Editing a minibinder against a Lactobacillales STAS domain-containing protein

This site on a STAS domain-containing protein from Lactobacillales is mostly greasy, with few polar groups to guide a partner into place. A binder has to fit a helix rich in aliphatic and aromatic side chains, along with loops that present two phenylalanines and a tryptophan.

Target sequence: MLLSIFVFIAKVSKLKFNKANETIYISGQLFFASANSLIEYFEKQDPQENIMIDLSHVHIWDESGIDALFATLNILDTKYHSYKIVGLQTTNMKLKAKIDSINSL

The starting design, a helical minibinder of 80 residues: SNFFEDIAQDEDFRVAAKFLLDNADYFIELASGRKDAAAKFKSYRDQLRADKFDSPEEKTEVNLRFIFSVIEFAVDLANQ

The two are predicted to dock like this:
């Protein structure tokens, strides 16, 4: 049924954010339907000195997900004195070069 | 991985995956004006109908990509 498709997309497009001890743990699926949620989350964060961002439970599925991650890096540059991204990985070989580019930052 | 196992057991996923495969020719025809989308739908249909995956996780990934592609296509149509 078409309803099940929308229900499923709604479920998997929700990113989870858990902030503890100056670390933001992010989990979920990063793709066209969740890309803006990532950007909006960091746009709403108050500036602070340091932040660590744990992406070890994030899967990136498409270029919209990658673009959202790059946009997020730009936001982090303006809001934090220093930030660190850990755990970023991909199983999609078409996206690997772009992920490796982010890891080198 | 725990993610693919959890997805494979999700009832909405299973219903969506079956619906898309049962109606794949409809979505291919609907996408006939968008060569990239139609080609993707055909590829997913052919892989799923052949059902010659090396692992259950491979099959789940193809079903996920099919679902994501159809929804992205539908969103693009709505924004015309």

All structures and outcomes here are computed predictions, so experiments might tell a different story. Each step edits the working design, the best binder so far, and is judged against it.

1. Q: What does p.Leu64Tyr do in binder helix 4?
A: It underperforms in silico and is dropped. Leu64 lies against target Phe8 and Trp61. The tyrosine cannot be placed reliably, so a poor fit for its larger, more polar side chain is only an inference.

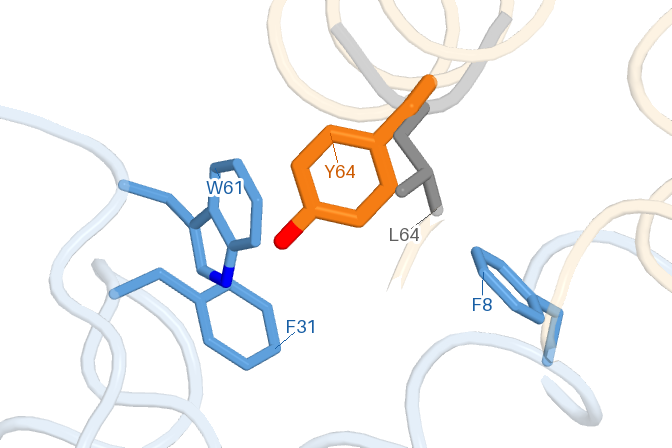
The p.Leu64Tyr edit, with the old side chain gray, the new one orange, and target Phe8, Phe31 and Trp61 blue. Only one of the repeated predictions is pictured each time, with dashes for its possible hydrogen bonds; the discussion ignores those that don't recur across predictions.

2. Q: How does p.Glu72Gly, also in helix 4, fare?
A: It comes out far ahead in the prediction and becomes the working design. Glu72 rests on target Phe32, which glycine only grazes, and binder Ile71 loses contact with target Ile9. The likely benefit is removing a negative charge from beside an aromatic ring, where it is poorly compensated for shedding water.

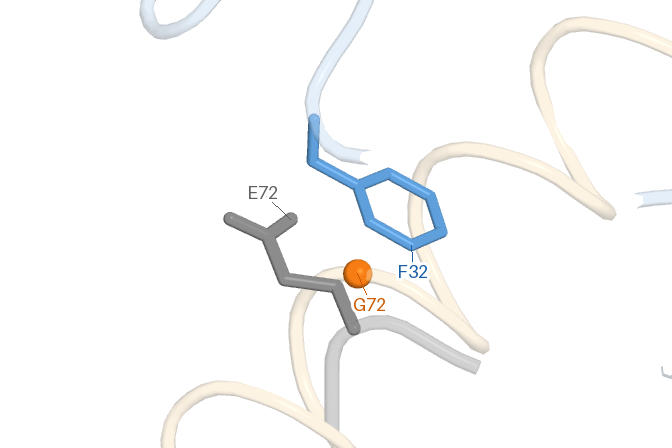
The p.Glu72Gly edit beside target Phe32.

3. Q: What follows from p.Asp12His/p.Ile71Phe, in helices 2 and 4?
A: The pair comes out behind in the prediction and is set aside. His12 keeps the aspartate's hydrogen bond to target Ser4 but loses its salt bridge to target Lys11. Phe71 adds target Ile9 to the isoleucine's partners, Ile5 and Phe32, while binder Phe68 loses Ile9. Either edit could be responsible.

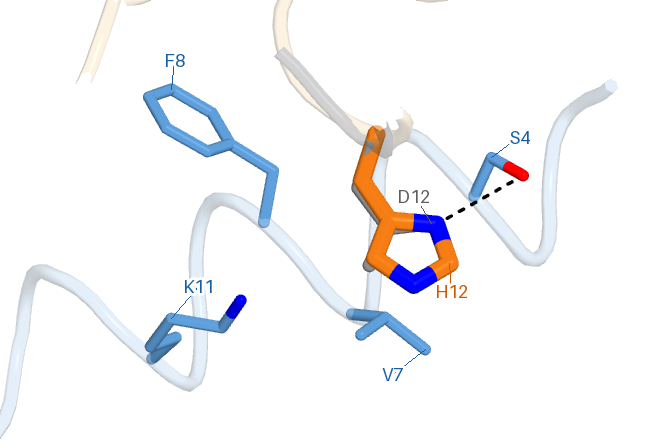
The p.Asp12His edit with target Ser4, Val7, Phe8 and Lys11.

4. Q: And p.Gly72Val/p.Val75Arg, both in helix 4?
A: This variant underperforms by a wide margin in silico and is discarded. Val72 meets target Phe32 more fully than glycine does, while position 75 only skims that ring before and after. A branched residue at 72 or a charge at 75 may be costly, but the contacts do not settle which.

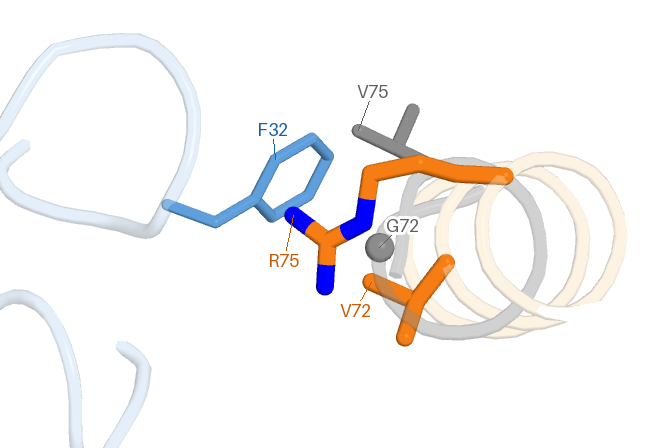
The p.Gly72Val/p.Val75Arg edits around target Phe32.

5. Q: What is the effect of p.Phe13His in helix 2?
A: The prediction is about level, so Phe13 stays. Both rings lean on target Phe8, suggesting that a smaller, more polar ring can serve here.

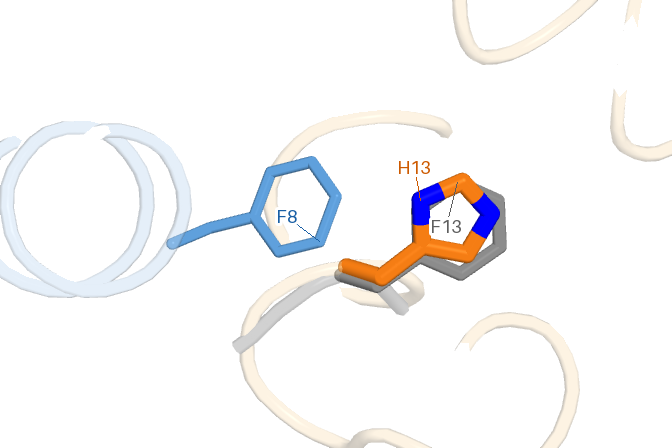
The p.Phe13His edit next to target Phe8.

6. Q: How does p.Ile71Gly/p.Ala74Leu in helix 4 compare?
A: It outperforms the working design in silico, and both edits are carried forward. Ile71 sits against target Ile5 and Phe32, which glycine merely brushes. Leu74 reaches target Phe6, whereas alanine has no lasting contact. Binder Phe27 and Ile67 gain target Leu2 and Ile9 respectively, though binder Asp12 loses target Ser4. Moving bulk from 71 to 74 may let the helices settle together differently, but neither edit can be credited alone.

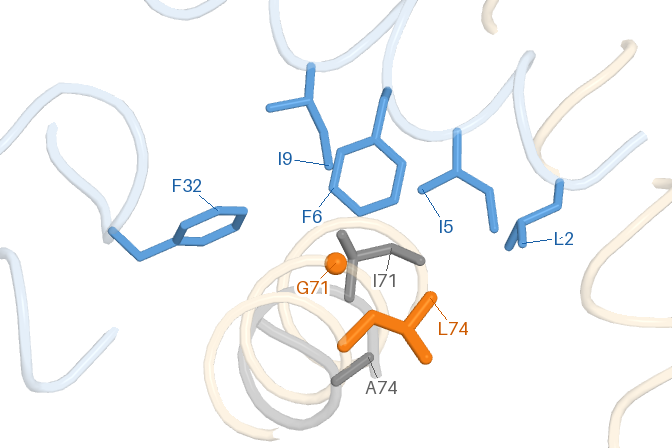
The p.Ile71Gly/p.Ala74Leu edits among target Leu2, Ile5, Phe6, Ile9 and Phe32.

7. Q: What happens with p.Gly72Lys in helix 4?
A: It roughly ties in silico, and Gly72 is kept. Lysine makes fuller contact with target Phe32, while binder Val75 loses that ring. Since a long side chain is tolerated, the earlier trouble with glutamate probably reflects negative charge more than size, although the neighbouring residues now differ.

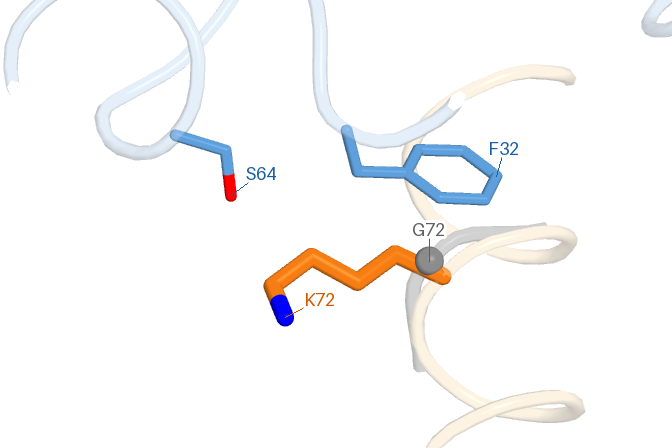
The p.Gly72Lys edit with target Phe32 and Ser64.

8. Q: Where does p.Ala16Ser/p.Leu20Ile in helix 2 leave the design?
A: It stands about where it was in the prediction, so neither edit is adopted. The old residues make only glancing contact. Both new ones press on target Ile5, and Ser16 hydrogen bonds to target Ser4 and the backbone of Ser4 and Ile5. These bonds may simply replace ones made to water.

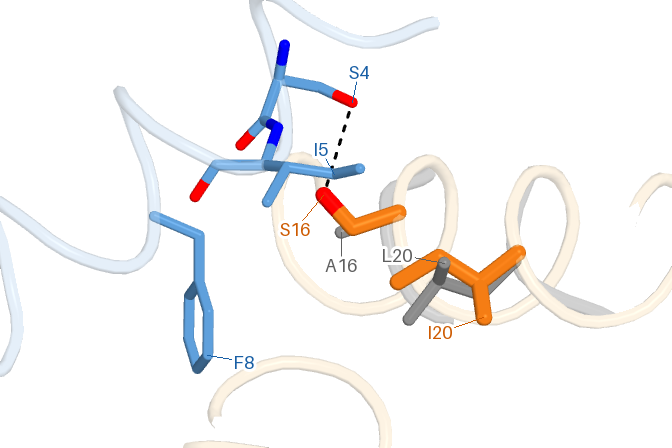
The p.Ala16Ser/p.Leu20Ile edits near target Ser4, Ile5 and Phe8.

9. Q: What comes of p.Gly71Met/p.Gly72Tyr in helix 4?
A: The variant comes out far behind in the prediction, and both glycines remain. Met71 engages target Ile5, Phe6, Ile9 and Phe32, and Tyr72 engages Phe32, all of which the glycines scarcely reach. Yet binder Leu74 and Val75 lose target Phe6, and binder Phe27 loses target Leu2. The added bulk plausibly props the surfaces apart.

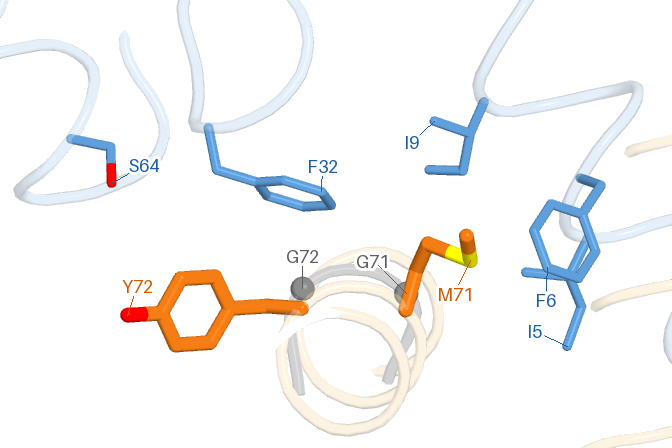
The p.Gly71Met/p.Gly72Tyr edits with target Ile5, Phe6, Ile9, Phe32 and Ser64.

10. Q: What about p.Ile7Met/p.Phe68Val, in helices 1 and 4?
A: In silico the pair underperforms heavily and is rejected. Met7 touches target Phe8 as isoleucine does. Phe68 spans target Ile9, Val12, Phe31 and Trp61, whereas valine gives up the first two and picks up target Phe32 and Asp62. Losing a ring that links the target's helix and loops is the likelier cause, though that edit is not tested alone.

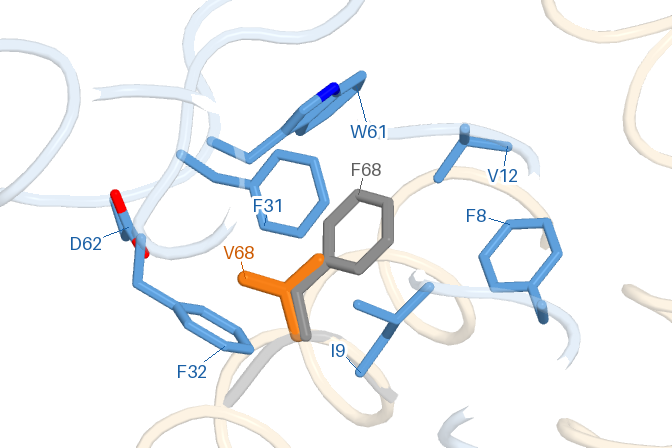
The p.Phe68Val edit among target Phe8, Ile9, Val12, Phe31, Phe32, Trp61 and Asp62.

11. Q: How does the design respond to p.Phe19Leu in helix 2?
A: The prediction hardly moves, and Phe19 is retained. Leucine keeps target Met1 and Ile5 but lets go of target Leu2, a contact that seems dispensable.

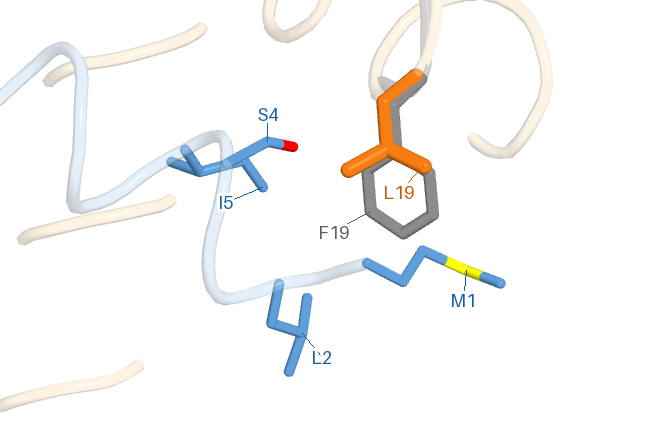
The p.Phe19Leu edit beside target Met1, Leu2, Ser4 and Ile5.

12. Q: What does p.Glu61Asn do in helix 4?
A: It draws level in silico and is not taken up. Both side chains lie against target Trp61, and binder Phe68 gains target Phe8. The charge at this position appears unimportant.

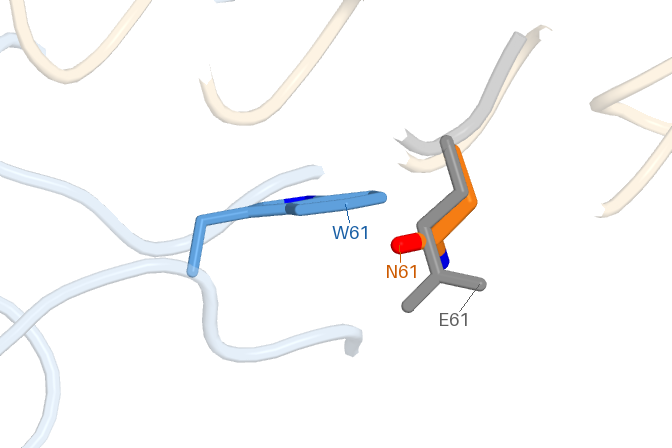
The p.Glu61Asn edit next to target Trp61.

13. Q: How does p.Ile67Met in helix 4 fare?
A: There is no clear predicted change, so Ile67 stays. Methionine holds target Phe8 but loses target Ile9, while binder Phe27 gains target Ile5. These hydrophobic exchanges may cancel out.

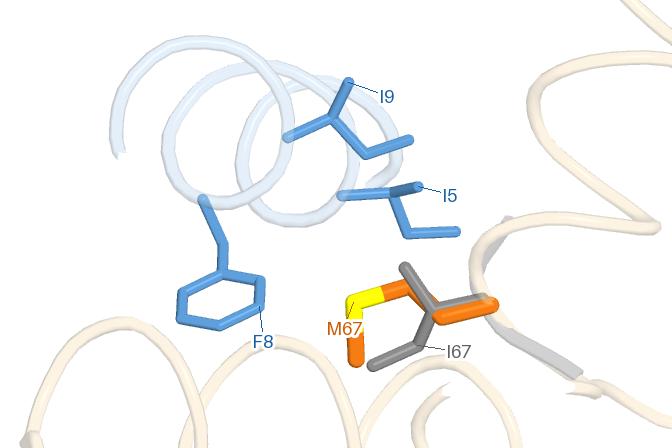
The p.Ile67Met edit with target Ile5, Phe8 and Ile9.

14. Q: What results from p.Asp12Trp in helix 2?
A: The two designs are about even in silico, and Asp12 remains. Tryptophan keeps target Val7 and Phe8 and adds target Ser4, but forfeits the salt bridge to target Lys11. Either that bridge is worth little or the broad ring makes up for it.

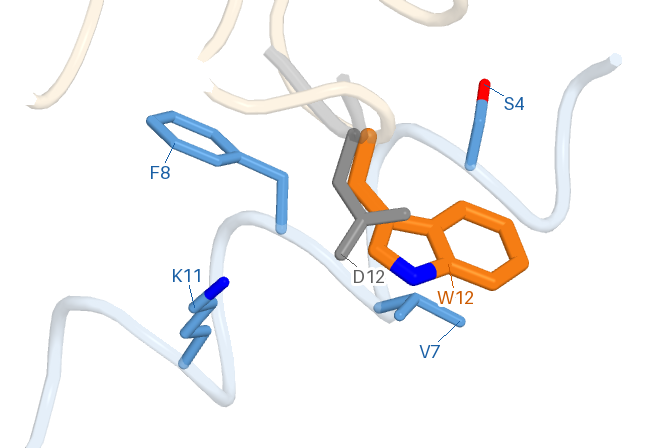
The p.Asp12Trp edit near target Ser4, Val7, Phe8 and Lys11.

15. Q: And p.Phe19Asp, in the same helix?
A: It roughly matches the working design in the prediction and is not carried forward. Aspartate keeps target Met1, loses target Leu2 and Ile5, and hydrogen bonds to target Ser4. Binder Asn23, Tyr26 and Phe27 also close on Met1, so the end of the target chain may adapt to different partners.

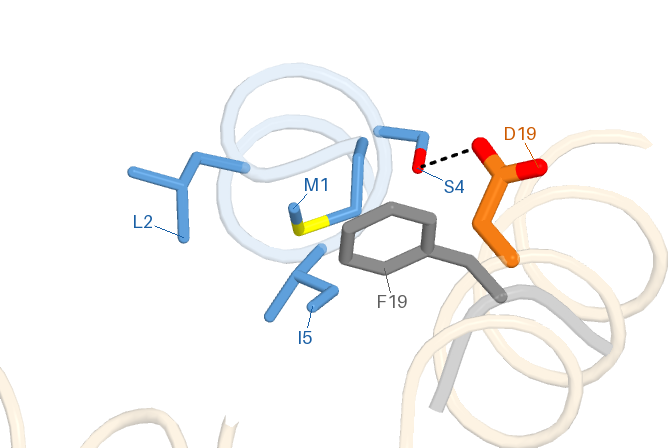
The p.Phe19Asp edit with target Met1, Leu2, Ser4 and Ile5.

16. Q: What is the effect of p.Val75Thr in helix 4?
A: Little changes in silico, and Val75 is kept. Threonine, similar in shape but more polar, holds target Phe32 and loses target Phe6. Binder Leu74 may cover that second ring well enough.

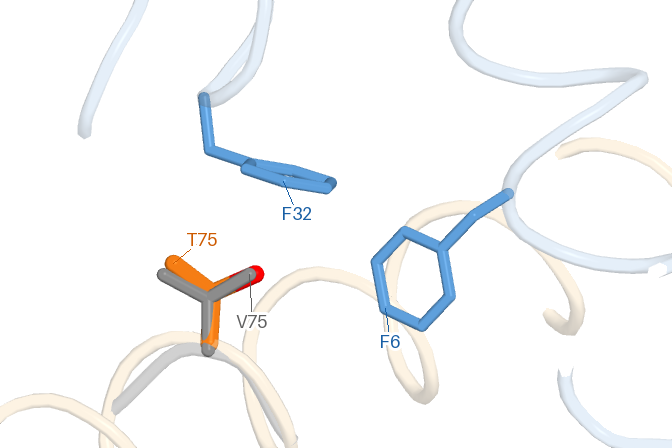
The p.Val75Thr edit beside target Phe6 and Phe32.

17. Q: How does p.Leu64Tyr in helix 4 behave in the present working design?
A: It comes out far behind in the prediction, so Leu64 stays. Tyrosine contacts target Phe8 and Trp61 just as leucine does, but binder Glu61 loses target Trp61. The space between these rings may be too tight or too nonpolar for a phenol, though the contacts alone do not explain so large a drop.

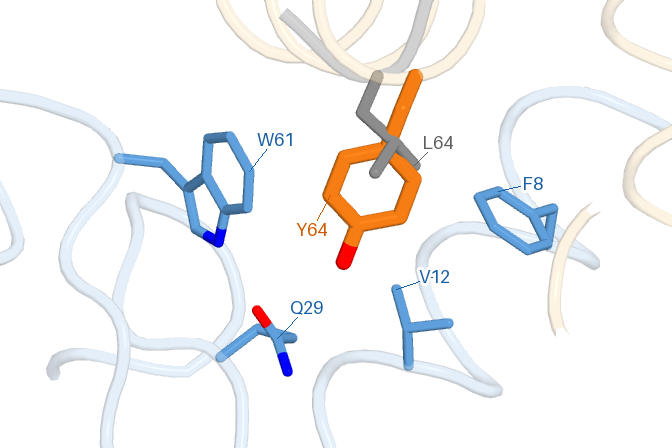
The p.Leu64Tyr edit among target Phe8, Val12, Gln29 and Trp61.

The best design overall is the one from step 6, which carries p.Ile71Gly/p.Glu72Gly/p.Ala74Leu. It far outperforms the start in silico, and its interface is predicted with confidence.

Its sequence: SNFFEDIAQDEDFRVAAKFLLDNADYFIELASGRKDAAAKFKSYRDQLRADKFDSPEEKTEVNLRFIFSVGGFLVDLANQ

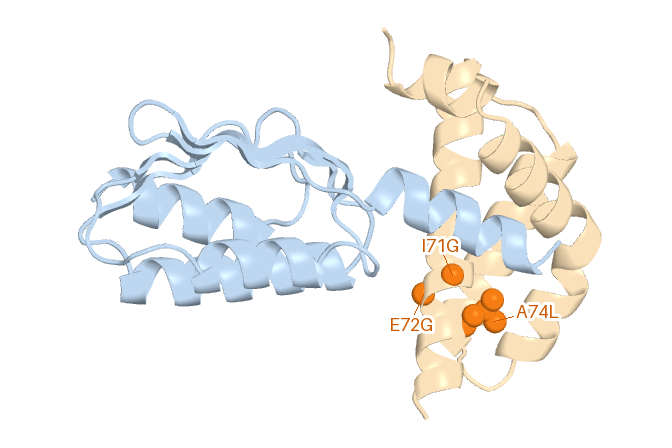
The whole final complex, with the target pale blue, the binder pale orange and the side chains that differ from the start as orange spheres.

The predictions favor a binder that meets this target with a closely fitted hydrophobic face on helix 4. They prefer leucine to tyrosine at binder position 64, against target Phe8 and Trp61. On the evidence of paired edits, they also favor a large aromatic residue at 68 to span the target's helix and loops, and glycine at 71 together with a leucine at 74 that reaches target Phe6. Position 72, beside target Phe32, does well with glycine and accepts lysine.

Binder positions 12, 13, 16, 19, 20, 61, 67 and 75 each tolerate at least one substitution, and extra contacts or hydrogen bonds there bring no clear predicted gain. The changes to avoid are glutamate at 72, tyrosine at 64, and the pairings that add bulk at 71, shrink 68, or put valine at 72 with arginine at 75.